# Exploring a nanobody interface on a Streptomyces DUF317 protein

The surface this nanobody covers belongs to a DUF317 domain-containing protein from Streptomyces. It consists of strands bearing aliphatic and aromatic side chains, bordered by loops rich in glycine and charged residues.

Target sequence: MTVELSSAGFRTTTERLRLHDWLLGPGQATEVIDAFPAANGDFHFIVDDRADTHIASADGRFYLGHFPAGRPGAEREGWVLAVTGTARTPGYKIVFDPDTPARLVARTVSEVLATAERL

Starting nanobody: QVQLQESGGGLVQAGGSLRLSCAASGSMARSILTDWDRQAPGKQRELVATIIFVELTIYADSVKGRFTISRDNAKNTVYLQMNSLKPEDTAVYYCNALRIGRSEPRNQYWGQGTQVTVSS

Predicted structure:
């Protein structure tokens, strides 16, 4: 156990957690867009006639959809991330509520992209 | 240029089933996703189901558990299996596709629609 002694006062790990409001703010959708590599042809960005944004890898295995007003018919789906599987490994899907802080979506995207680069 | 053609609509009693087909004239390999939408008279068009690539599916809450979207790459066709149909499912059903890698200003393509009528 580490005890902090300072003129600013003493706080334990438990006290810091009680002061945490757990909220990160909404952020901006551009934080998510910026997680993708700049204009190198690996990803396609498309805005459809509903003004929703669709991002797909050129190889057809990665997808991210952004639905600012929620997906029609499923209004709690603000972002949808999907990766197709292979014969040996199943694919997966992650759905984010519209109120999910953009930085969390962006970090998830960055983690997935980092894993694909190692392959 | 891809052209989409829906088929499989018709008249069916409540509780029945239909399978809609959305056939593409070109390869579906470049399609990011295919949607099924529907529009009842006097109502706004609503999204029913989405298939992303080959296997990822997304459904409107009103059809979850009753409808299944699927894709057959060998036939360049996307299907919508509709079970436990209700009169509220009566509508014109449209497929549309969003394609990867085109430099064109619009990458979204629509079919002509197929009528589904569910009688009580």
């Amino acid at each position: 156990m580490t005890v902090e002694l300072s003129s600013a006062g003493f706080r334990t790990t438990t006290e810091r957690l009680r002061l945490h409001d757990w909220l990160l703010g909404p952020g901006q959708a551009t934080e998510v867009i910026d997680a993708f590599p700049a204009a190198n042809g690996d990803f396609h960005f498309i805005v459809d006639d509903r003004a929703d944004t669709h991002i797909a890898s050129a190889d057809g295995r990665f997808y991210l959809g952004h639905f600012p007003a929620g997906r029609p018919g499923a209004e709690r789906e603000g972002w949808v991330l999907a990766v197709t599987g292979t014969a040996r490994t199943p694919g997966y899907k992650i759905v984010f509520d519209p109120d999910t802080p953009a930085r969390l979506v962006a970090r998830t995207v960055s983690e997935v992209l980092a894993t694909a680069e190692r392959l | 240029q891809v052209q989409l053609q829906e088929s499989g609509g018709g008249l069916v009693q409540a509780g029945g089933s239909l399978r809609l087909s959305c056939a593409a004239s070109g390869s579906m390999a470049r399609s990011i996703l295919t949607d099924w939408d529907r529009q009842a008279p006097g109502k706004q068009r609503e999204l029913v189901a989405t298939i992303i690539f080959v296997e990822l599916t997304i459904y409107a809450d009103s059809v979850k558990g009753r409808f299944t979207i699927s894709r057959d790459n060998a036939k360049n066709t996307v299907y919508l299996q509709m079970n436990s149909l209700k009169p509220e499912d009566t509508a014109v059903y449209y497929c549309n596709a969003l394609r990867i890698g085109r430099s064109e200003p619009r990458n979204q393509y629509w079919g002509q629609g197929t009528q589904v009528t569910v009688s009580s």

Numbering is sequential along each chain, with no antibody scheme. All structures and effects described here come from computer prediction, and none is measured. Each variant is compared with the parent sequence, the best design up to that point. Mutations are always in the binder, mostly in its CDR loops.

## Asp35→Val + Gln108→Leu

What happens when two polar residues, in CDR1 and CDR3, become hydrophobic?

Prediction: The variant is far less likely to bind, and the model cannot place it reliably. In the parent, Asp35 forms a salt bridge with target Arg50, and Gln108 hydrogen-bonds to the backbone of target Asp49. Neither new side chain can do this, though either loss could be responsible.

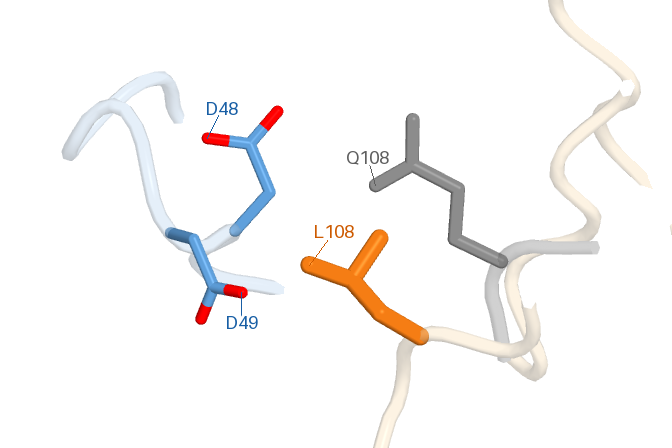
Gln108→Leu near target Asp48 and Asp49, with the old side chain gray, the new one orange and target residues blue. Dashes in these pictures mark polar contacts in a single prediction; the text counts only contacts that most of the models share.

## Glu55→Gly + Glu104→Gly

What if glycines replace glutamates in CDR2 and CDR3?

Prediction: Binding becomes more likely, and this variant becomes the parent. Glu55 gives up a hydrogen bond to the backbone of target Gly85, while position 104 has no lasting contact before or after. The binder shifts, with its Asp35 trading target Arg50 for Arg71 and its Val54 settling against target Tyr63. Added flexibility or reduced negative charge may allow this, but neither mutation can be credited individually.

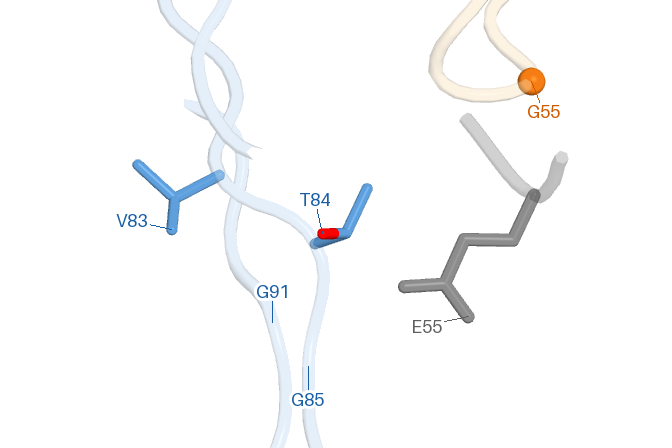
Glu55→Gly near target Val83, Thr84 and Gly85.

## Leu33→Tyr + Phe53→Leu + Ile58→Ser

How does one larger side chain in CDR1 combine with two smaller ones in CDR2?

Prediction: The model finds this variant less likely to bind. Tyr33 keeps leucine's contact with target His54 and adds hydrogen bonds to target Asp48 and Arg50. Leu53 retains target Gly60 but loses Ala56 and Tyr63, and position 58 still only grazes the target. Lost packing may outweigh the new bonds.

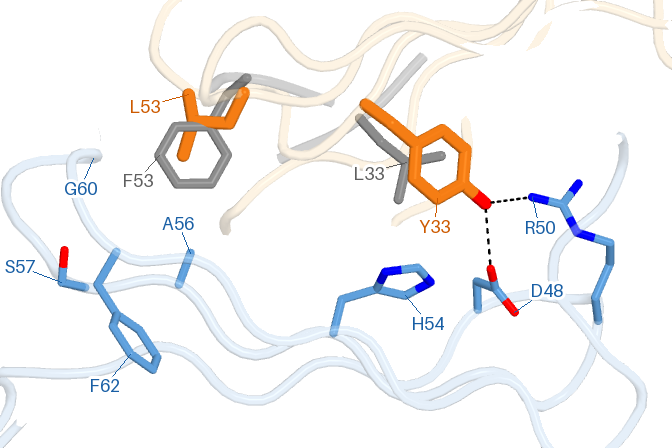
Phe53→Leu and Leu33→Tyr near target Asp48, Arg50, His54 and Gly60.

## Leu33→Tyr

What does this CDR1 tyrosine do alone?

Prediction: It lowers the likelihood of binding. It still touches target His54 and adds a hydrogen bond to target Asp48, but the binder's framework loses contacts, Leu47 with target Arg50 and Lys64 with target Gly73. The larger ring may unsettle the fit elsewhere.

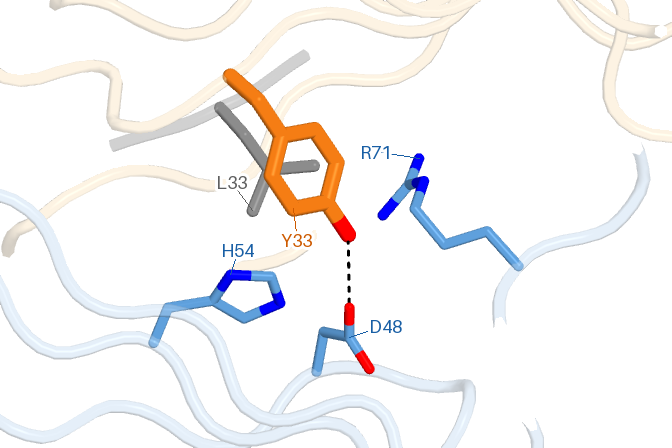
Leu33→Tyr near target Asp48, His54 and Arg71.

## Leu33→Tyr + Leu56→Phe

What if a phenylalanine in CDR2 accompanies the tyrosine?

Prediction: Binding is far less likely than for the parent. Tyr33 hydrogen-bonds to target Asp48 and Arg50, while position 56 keeps target Lys93 and exchanges Ala82 for Val80. The drop exceeds that of tyrosine alone, but says little about Phe56 without it.

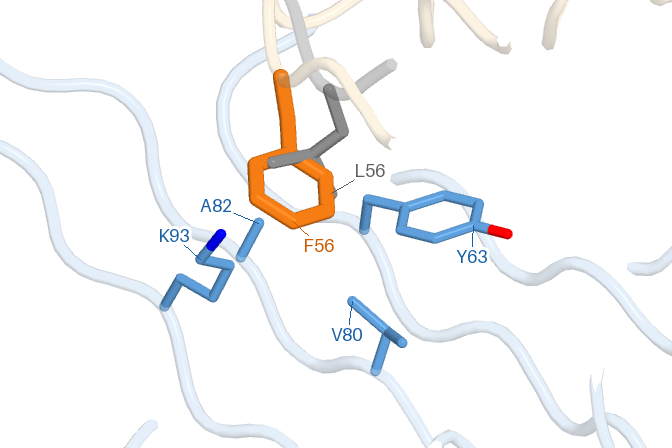
Leu56→Phe near target Val80, Ala82 and Lys93.

## Thr50→Leu + Leu98→Phe

What follows from bulkier side chains in CDR2 and CDR3?

Prediction: The chance of binding falls sharply, and no dependable pose emerges. Thr50 loses the hydroxyl that bonds to target Arg71. Leu98 normally rests on target Ile46, Asp48 and His54, where a ring might be crowded. Either change could account for the result.

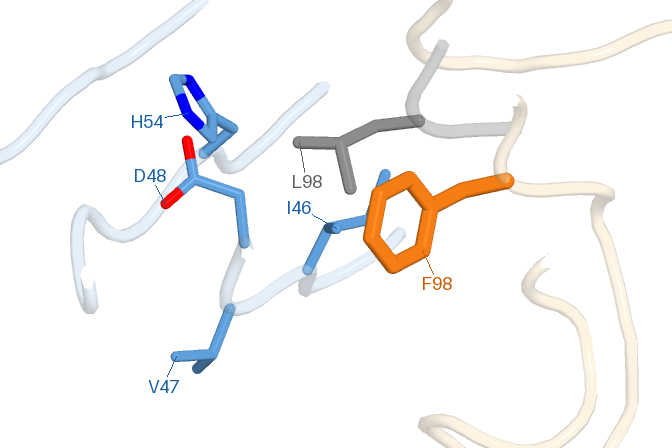
Leu98→Phe near target Ile46, Asp48 and His54.

## Ile58→Ser

How does this CDR2 serine fare by itself?

Prediction: The variant is less likely to bind. Isoleucine only brushes target Arg71, Pro72 and Ala74, whereas serine hydrogen-bonds to Arg71. However, binder Asp35 and Leu47 both lose that arginine, suggesting that the new bond displaces more useful interactions.

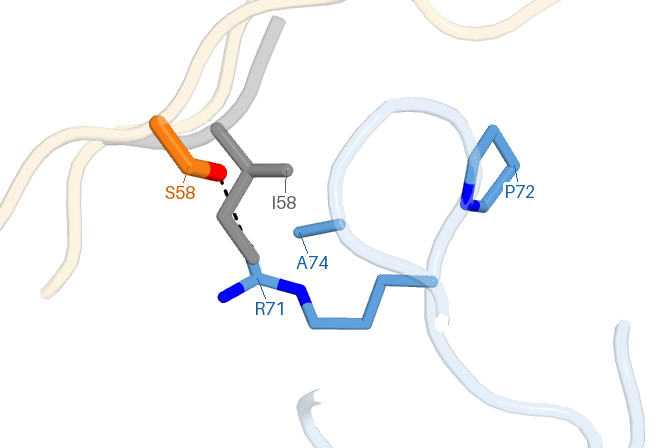
Ile58→Ser near target Arg71, Pro72 and Ala74.

## Leu33→Met + Val54→Pro

What about methionine in CDR1 with proline in CDR2?

Prediction: Together they make binding much less likely, leaving the binder's placement uncertain. In the parent, Leu33 lies against target His54, and Val54 against target Tyr63 and Thr84. Proline's constrained backbone could distort CDR2, although methionine may also contribute.

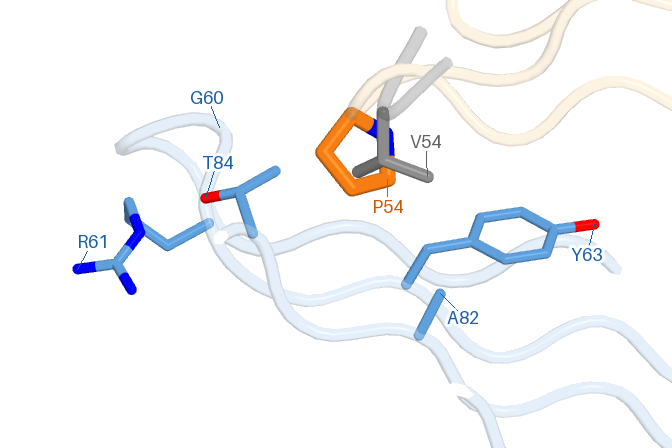
Val54→Pro near target Tyr63, Ala82 and Thr84.

## Arg106→Leu

What happens when a CDR3 arginine becomes leucine?

Prediction: The model rates this variant more likely to bind, making it the new parent. Arginine has no persistent contact, whereas leucine nestles against target His44, Ile46, His54 and Ala56. These rings and nonpolar side chains plausibly suit a hydrocarbon better than a charge. CDR1 also rearranges, with binder Arg30 reaching target Asp59 and binder Leu33 leaving target His54.

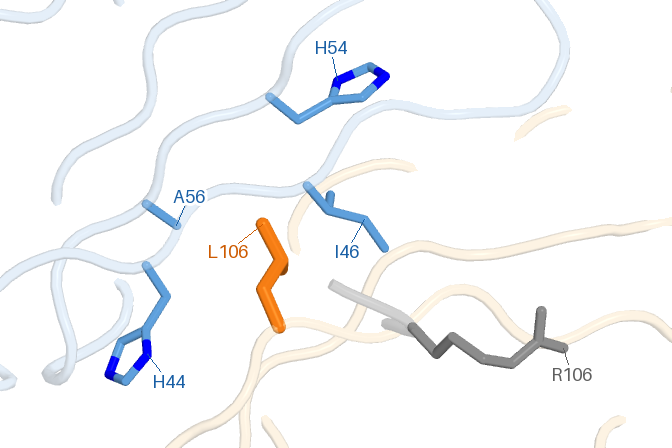
Arg106→Leu near target His44, Ile46, His54 and Ala56, with the old binder laid onto the new pose.

## Ala29→Pro + Phe53→Leu + Leu56→Phe

What if CDR1 gains a proline while two CDR2 residues swap identities?

Prediction: The likelihood of binding rises, and all three mutations are carried forward. Position 29 stays clear of the target. Leu53 keeps target Tyr63, Ala82 and Val83 but releases Arg61, Phe62 and Thr84, the last now touched by binder Val54. Phe56 extends beyond target Lys93 to Ala82 and Tyr92. The ring may fit better here, though this variant cannot apportion the gain.

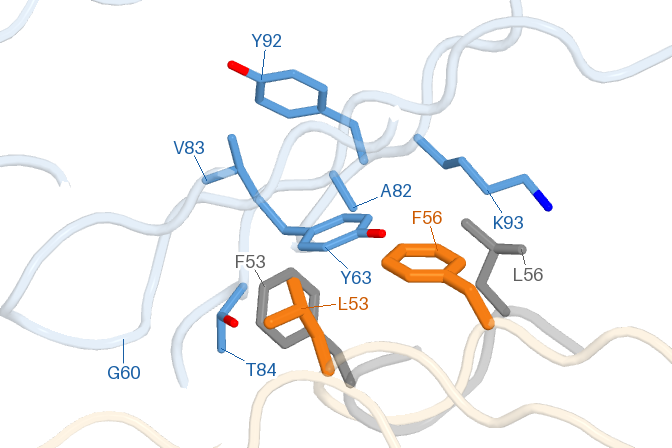
Phe53→Leu and Leu56→Phe near target Tyr63, Ala82, Tyr92 and Lys93.

## Ser103→Arg

Does a positive charge at this CDR3 position matter?

Prediction: Binding is about as likely as before, so the parent stays. Both residues merely skim target His44, which may explain the tolerance, although binder Asp37 loses its salt bridge to target Arg50.

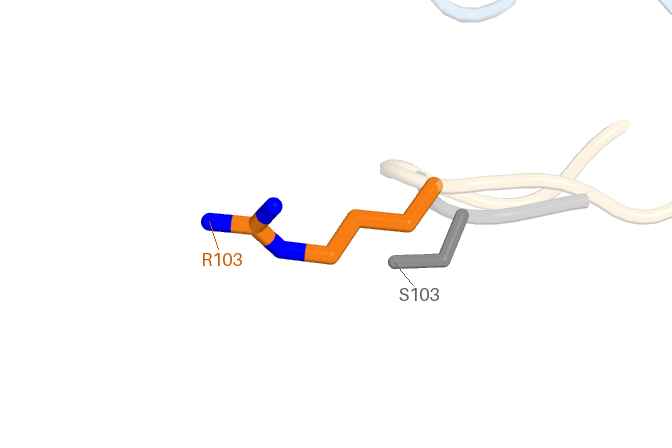
Ser103→Arg, with no target residue close enough to draw.

## Leu33→Tyr + Asn107→Gly

How does the CDR1 tyrosine pair with a CDR3 glycine?

Prediction: This pair is far less likely to bind, and the model settles on no trustworthy arrangement. In the parent, Leu33 now rests on target Tyr63, and Asn107 hardly reaches target Ile46. Glycine might loosen the loop beside binder Leu106, but its effect is not isolated.

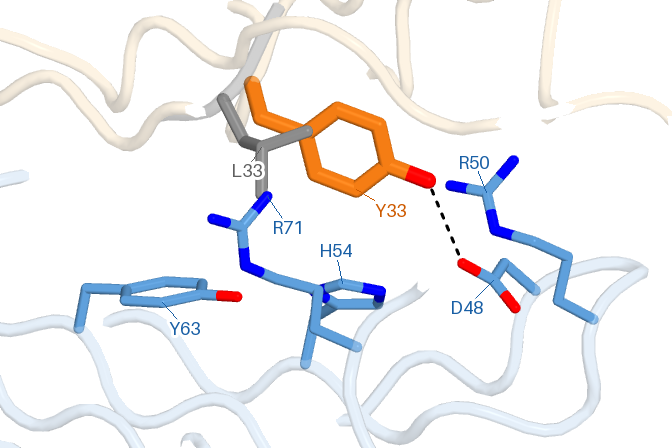
Leu33→Tyr near target His54, Tyr63 and Arg71.

## Ile32→Tyr + Phe56→Val

What if CDR1 gains a ring and CDR2 loses one?

Prediction: The model makes binding much less likely. Tyr32 keeps target Ala56 and Gly60 and hydrogen-bonds to the backbone of Ser57, but loses isoleucine's contact with Tyr63. Val56 retains target Lys93 while losing Ala82 and Tyr92. Packing suffers at both sites, so either may be responsible.

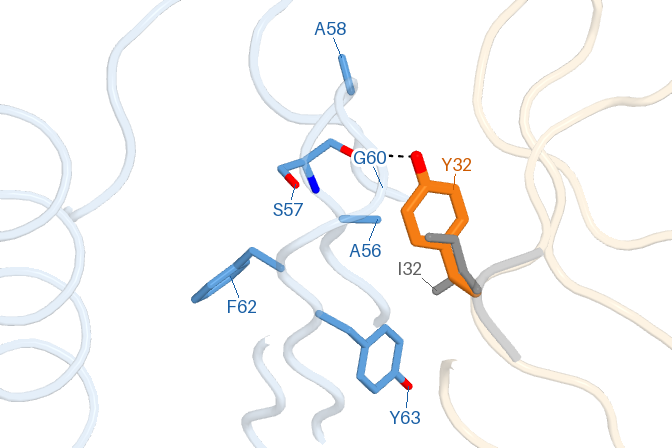
Ile32→Tyr near target Ala56, Ser57, Gly60 and Tyr63.

## Leu33→Tyr

What does the tyrosine do alone in the current parent?

Prediction: Binding is again less likely. The ring keeps target Tyr63, adds His54 and Phe67, and hydrogen-bonds to Arg71, while binder Val54 loses target Thr84. The extra contacts make the decline hard to explain, though bulk may again disturb the wider fit.

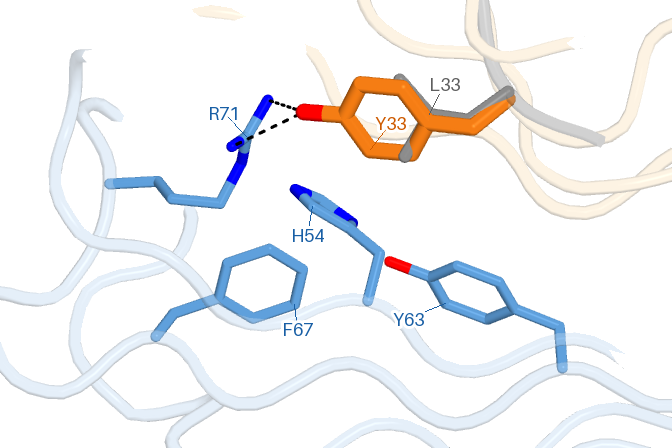
Leu33→Tyr near target His54, Tyr63, Phe67 and Arg71.

## Tyr59→Phe

What is the effect of removing this CDR2 hydroxyl?

Prediction: The odds of binding are essentially unchanged, and the parent is kept. Either ring only grazes target Pro72 and Gly73, so the hydroxyl appears to contribute little.

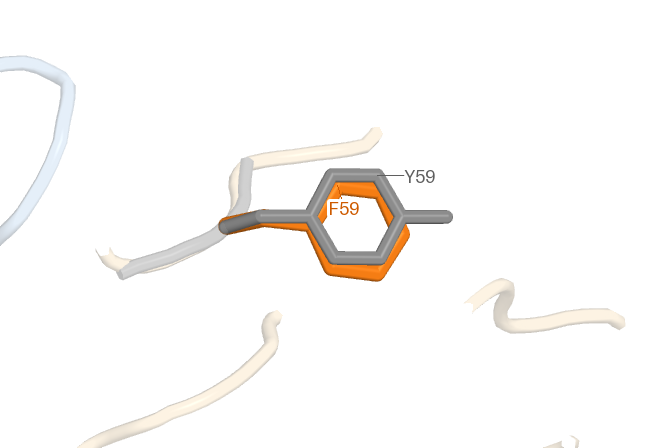
Tyr59→Phe, with no target residue near enough to show.

## Leu53→Phe

What happens when this CDR2 position returns to its starting residue?

Prediction: The reversal leaves the binder less likely to bind. Phenylalanine keeps leucine's partners and regains target Arg61, Phe62 and Thr84, but binder Val54 loses Thr84. This isolates a preference for leucine in this parent, perhaps because it leaves room for its neighbor.

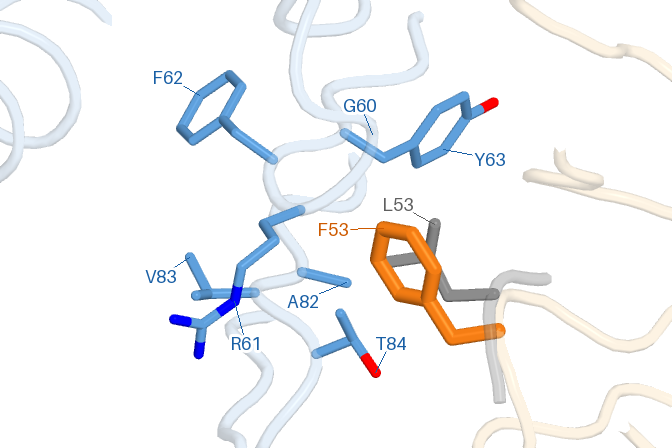
Leu53→Phe near target Arg61, Phe62, Tyr63 and Thr84.

## Leu33→Tyr + Ile58→Ser

How do the CDR1 tyrosine and CDR2 serine behave as a pair?

Prediction: The variant is far less likely to bind. Position 33 leaves target Tyr63 for His54 and Phe67, and position 58 exchanges packing on target Ala74 for a hydrogen bond to Arg71. Binder Asp35 loses its salt bridge to that arginine, as with serine alone, so the two costs may be compounding.

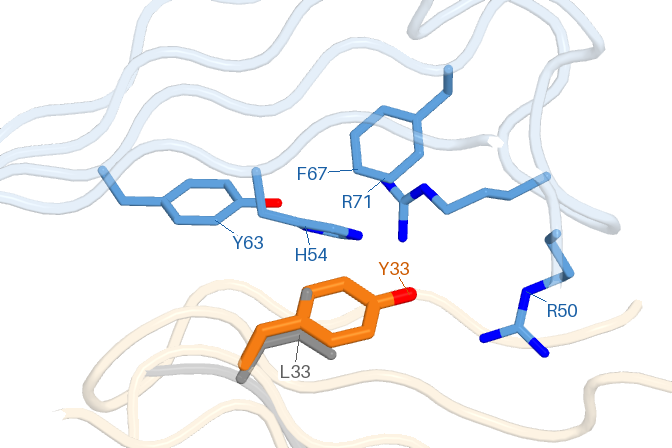
Leu33→Tyr near target His54, Tyr63, Phe67 and Arg71.

## Leu98→Ile + Leu106→Phe

What if two CDR3 leucines change shape while staying hydrophobic?

Prediction: The likelihood of binding drops steeply. Ile98 still meets target Ile46 and His54, but Phe106 loses leucine's whole patch of target His44, Ile46, His54 and Ala56. A poorly fitting ring is the likelier cause, though it is not tested alone.

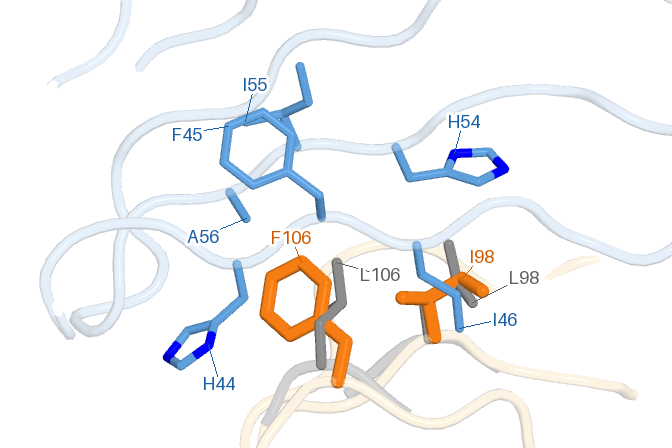
Leu106→Phe and Leu98→Ile near target His44, Ile46, His54 and Ala56.

## Ile32→Phe

What does a phenylalanine do at this CDR1 position?

Prediction: By the model, it makes binding far less likely. Like tyrosine, it keeps target Ala56 and Gly60 but loses Tyr63, and binder Leu106 slips off target Ala56. With no hydroxyl or second mutation involved, the ring's size and shape are the probable problem.

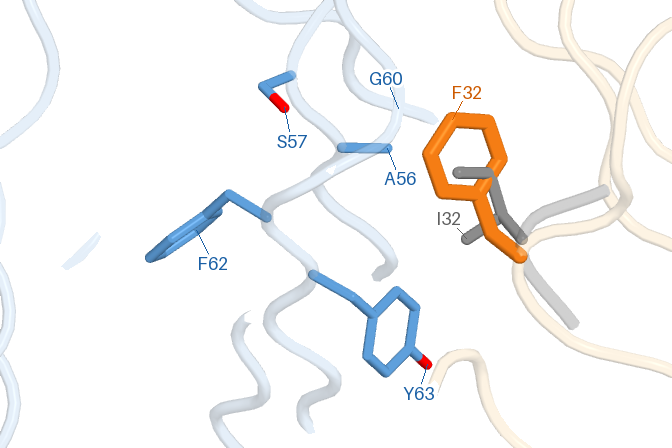
Ile32→Phe near target Ala56, Gly60 and Tyr63.

## The resulting design

The best design carries Ala29→Pro + Phe53→Leu + Glu55→Gly + Leu56→Phe + Glu104→Gly + Arg106→Leu. The model finds it far more likely to bind than the starting nanobody, with moderate confidence in the interface.

Final nanobody: QVQLQESGGGLVQAGGSLRLSCAASGSMPRSILTDWDRQAPGKQRELVATIILVGFTIYADSVKGRFTISRDNAKNTVYLQMNSLKPEDTAVYYCNALRIGRSGPLNQYWGQGTQVTVSS

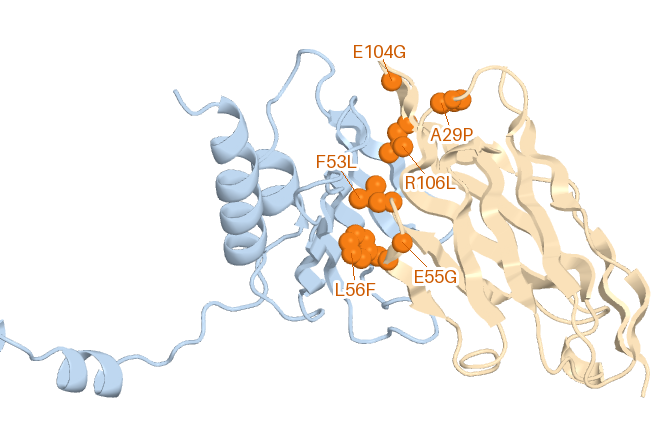
The whole final complex, with the target pale blue, the binder pale orange and side chains that differ from the start as orange spheres.

## What this target wants from a binder

The predictions favor aliphatic side chains on the target's strands. Binder Leu106, supported by Leu98 and Ile100, covers the patch formed by target His44, Ile46, His54 and Ala56. Binder Ile32, Leu33, Ile52 and Leu53 surround target Tyr63, with Val54 on target Thr84. A ring is accommodated at binder position 56, against target Ala82, Tyr92 and Lys93, although its separate benefit is untested.

Along the loops, the favored design keeps acidic binder Asp35 and Asp37 facing target Arg50, with Asp35 also reaching Arg71. Binder Leu47 leans on both arginines, Ile58 rests on target Ala74, and binder Arg30 and Lys64 hydrogen-bond to the target backbone.

The predictions disfavor aromatic rings at binder positions 32 and 33, phenylalanine at 53 in the final setting and probably at 106, and serine at 58. The substitutions tried at 59 and 103 make little difference. In these models, an added contact is a poor trade when it costs existing packing or salt bridges.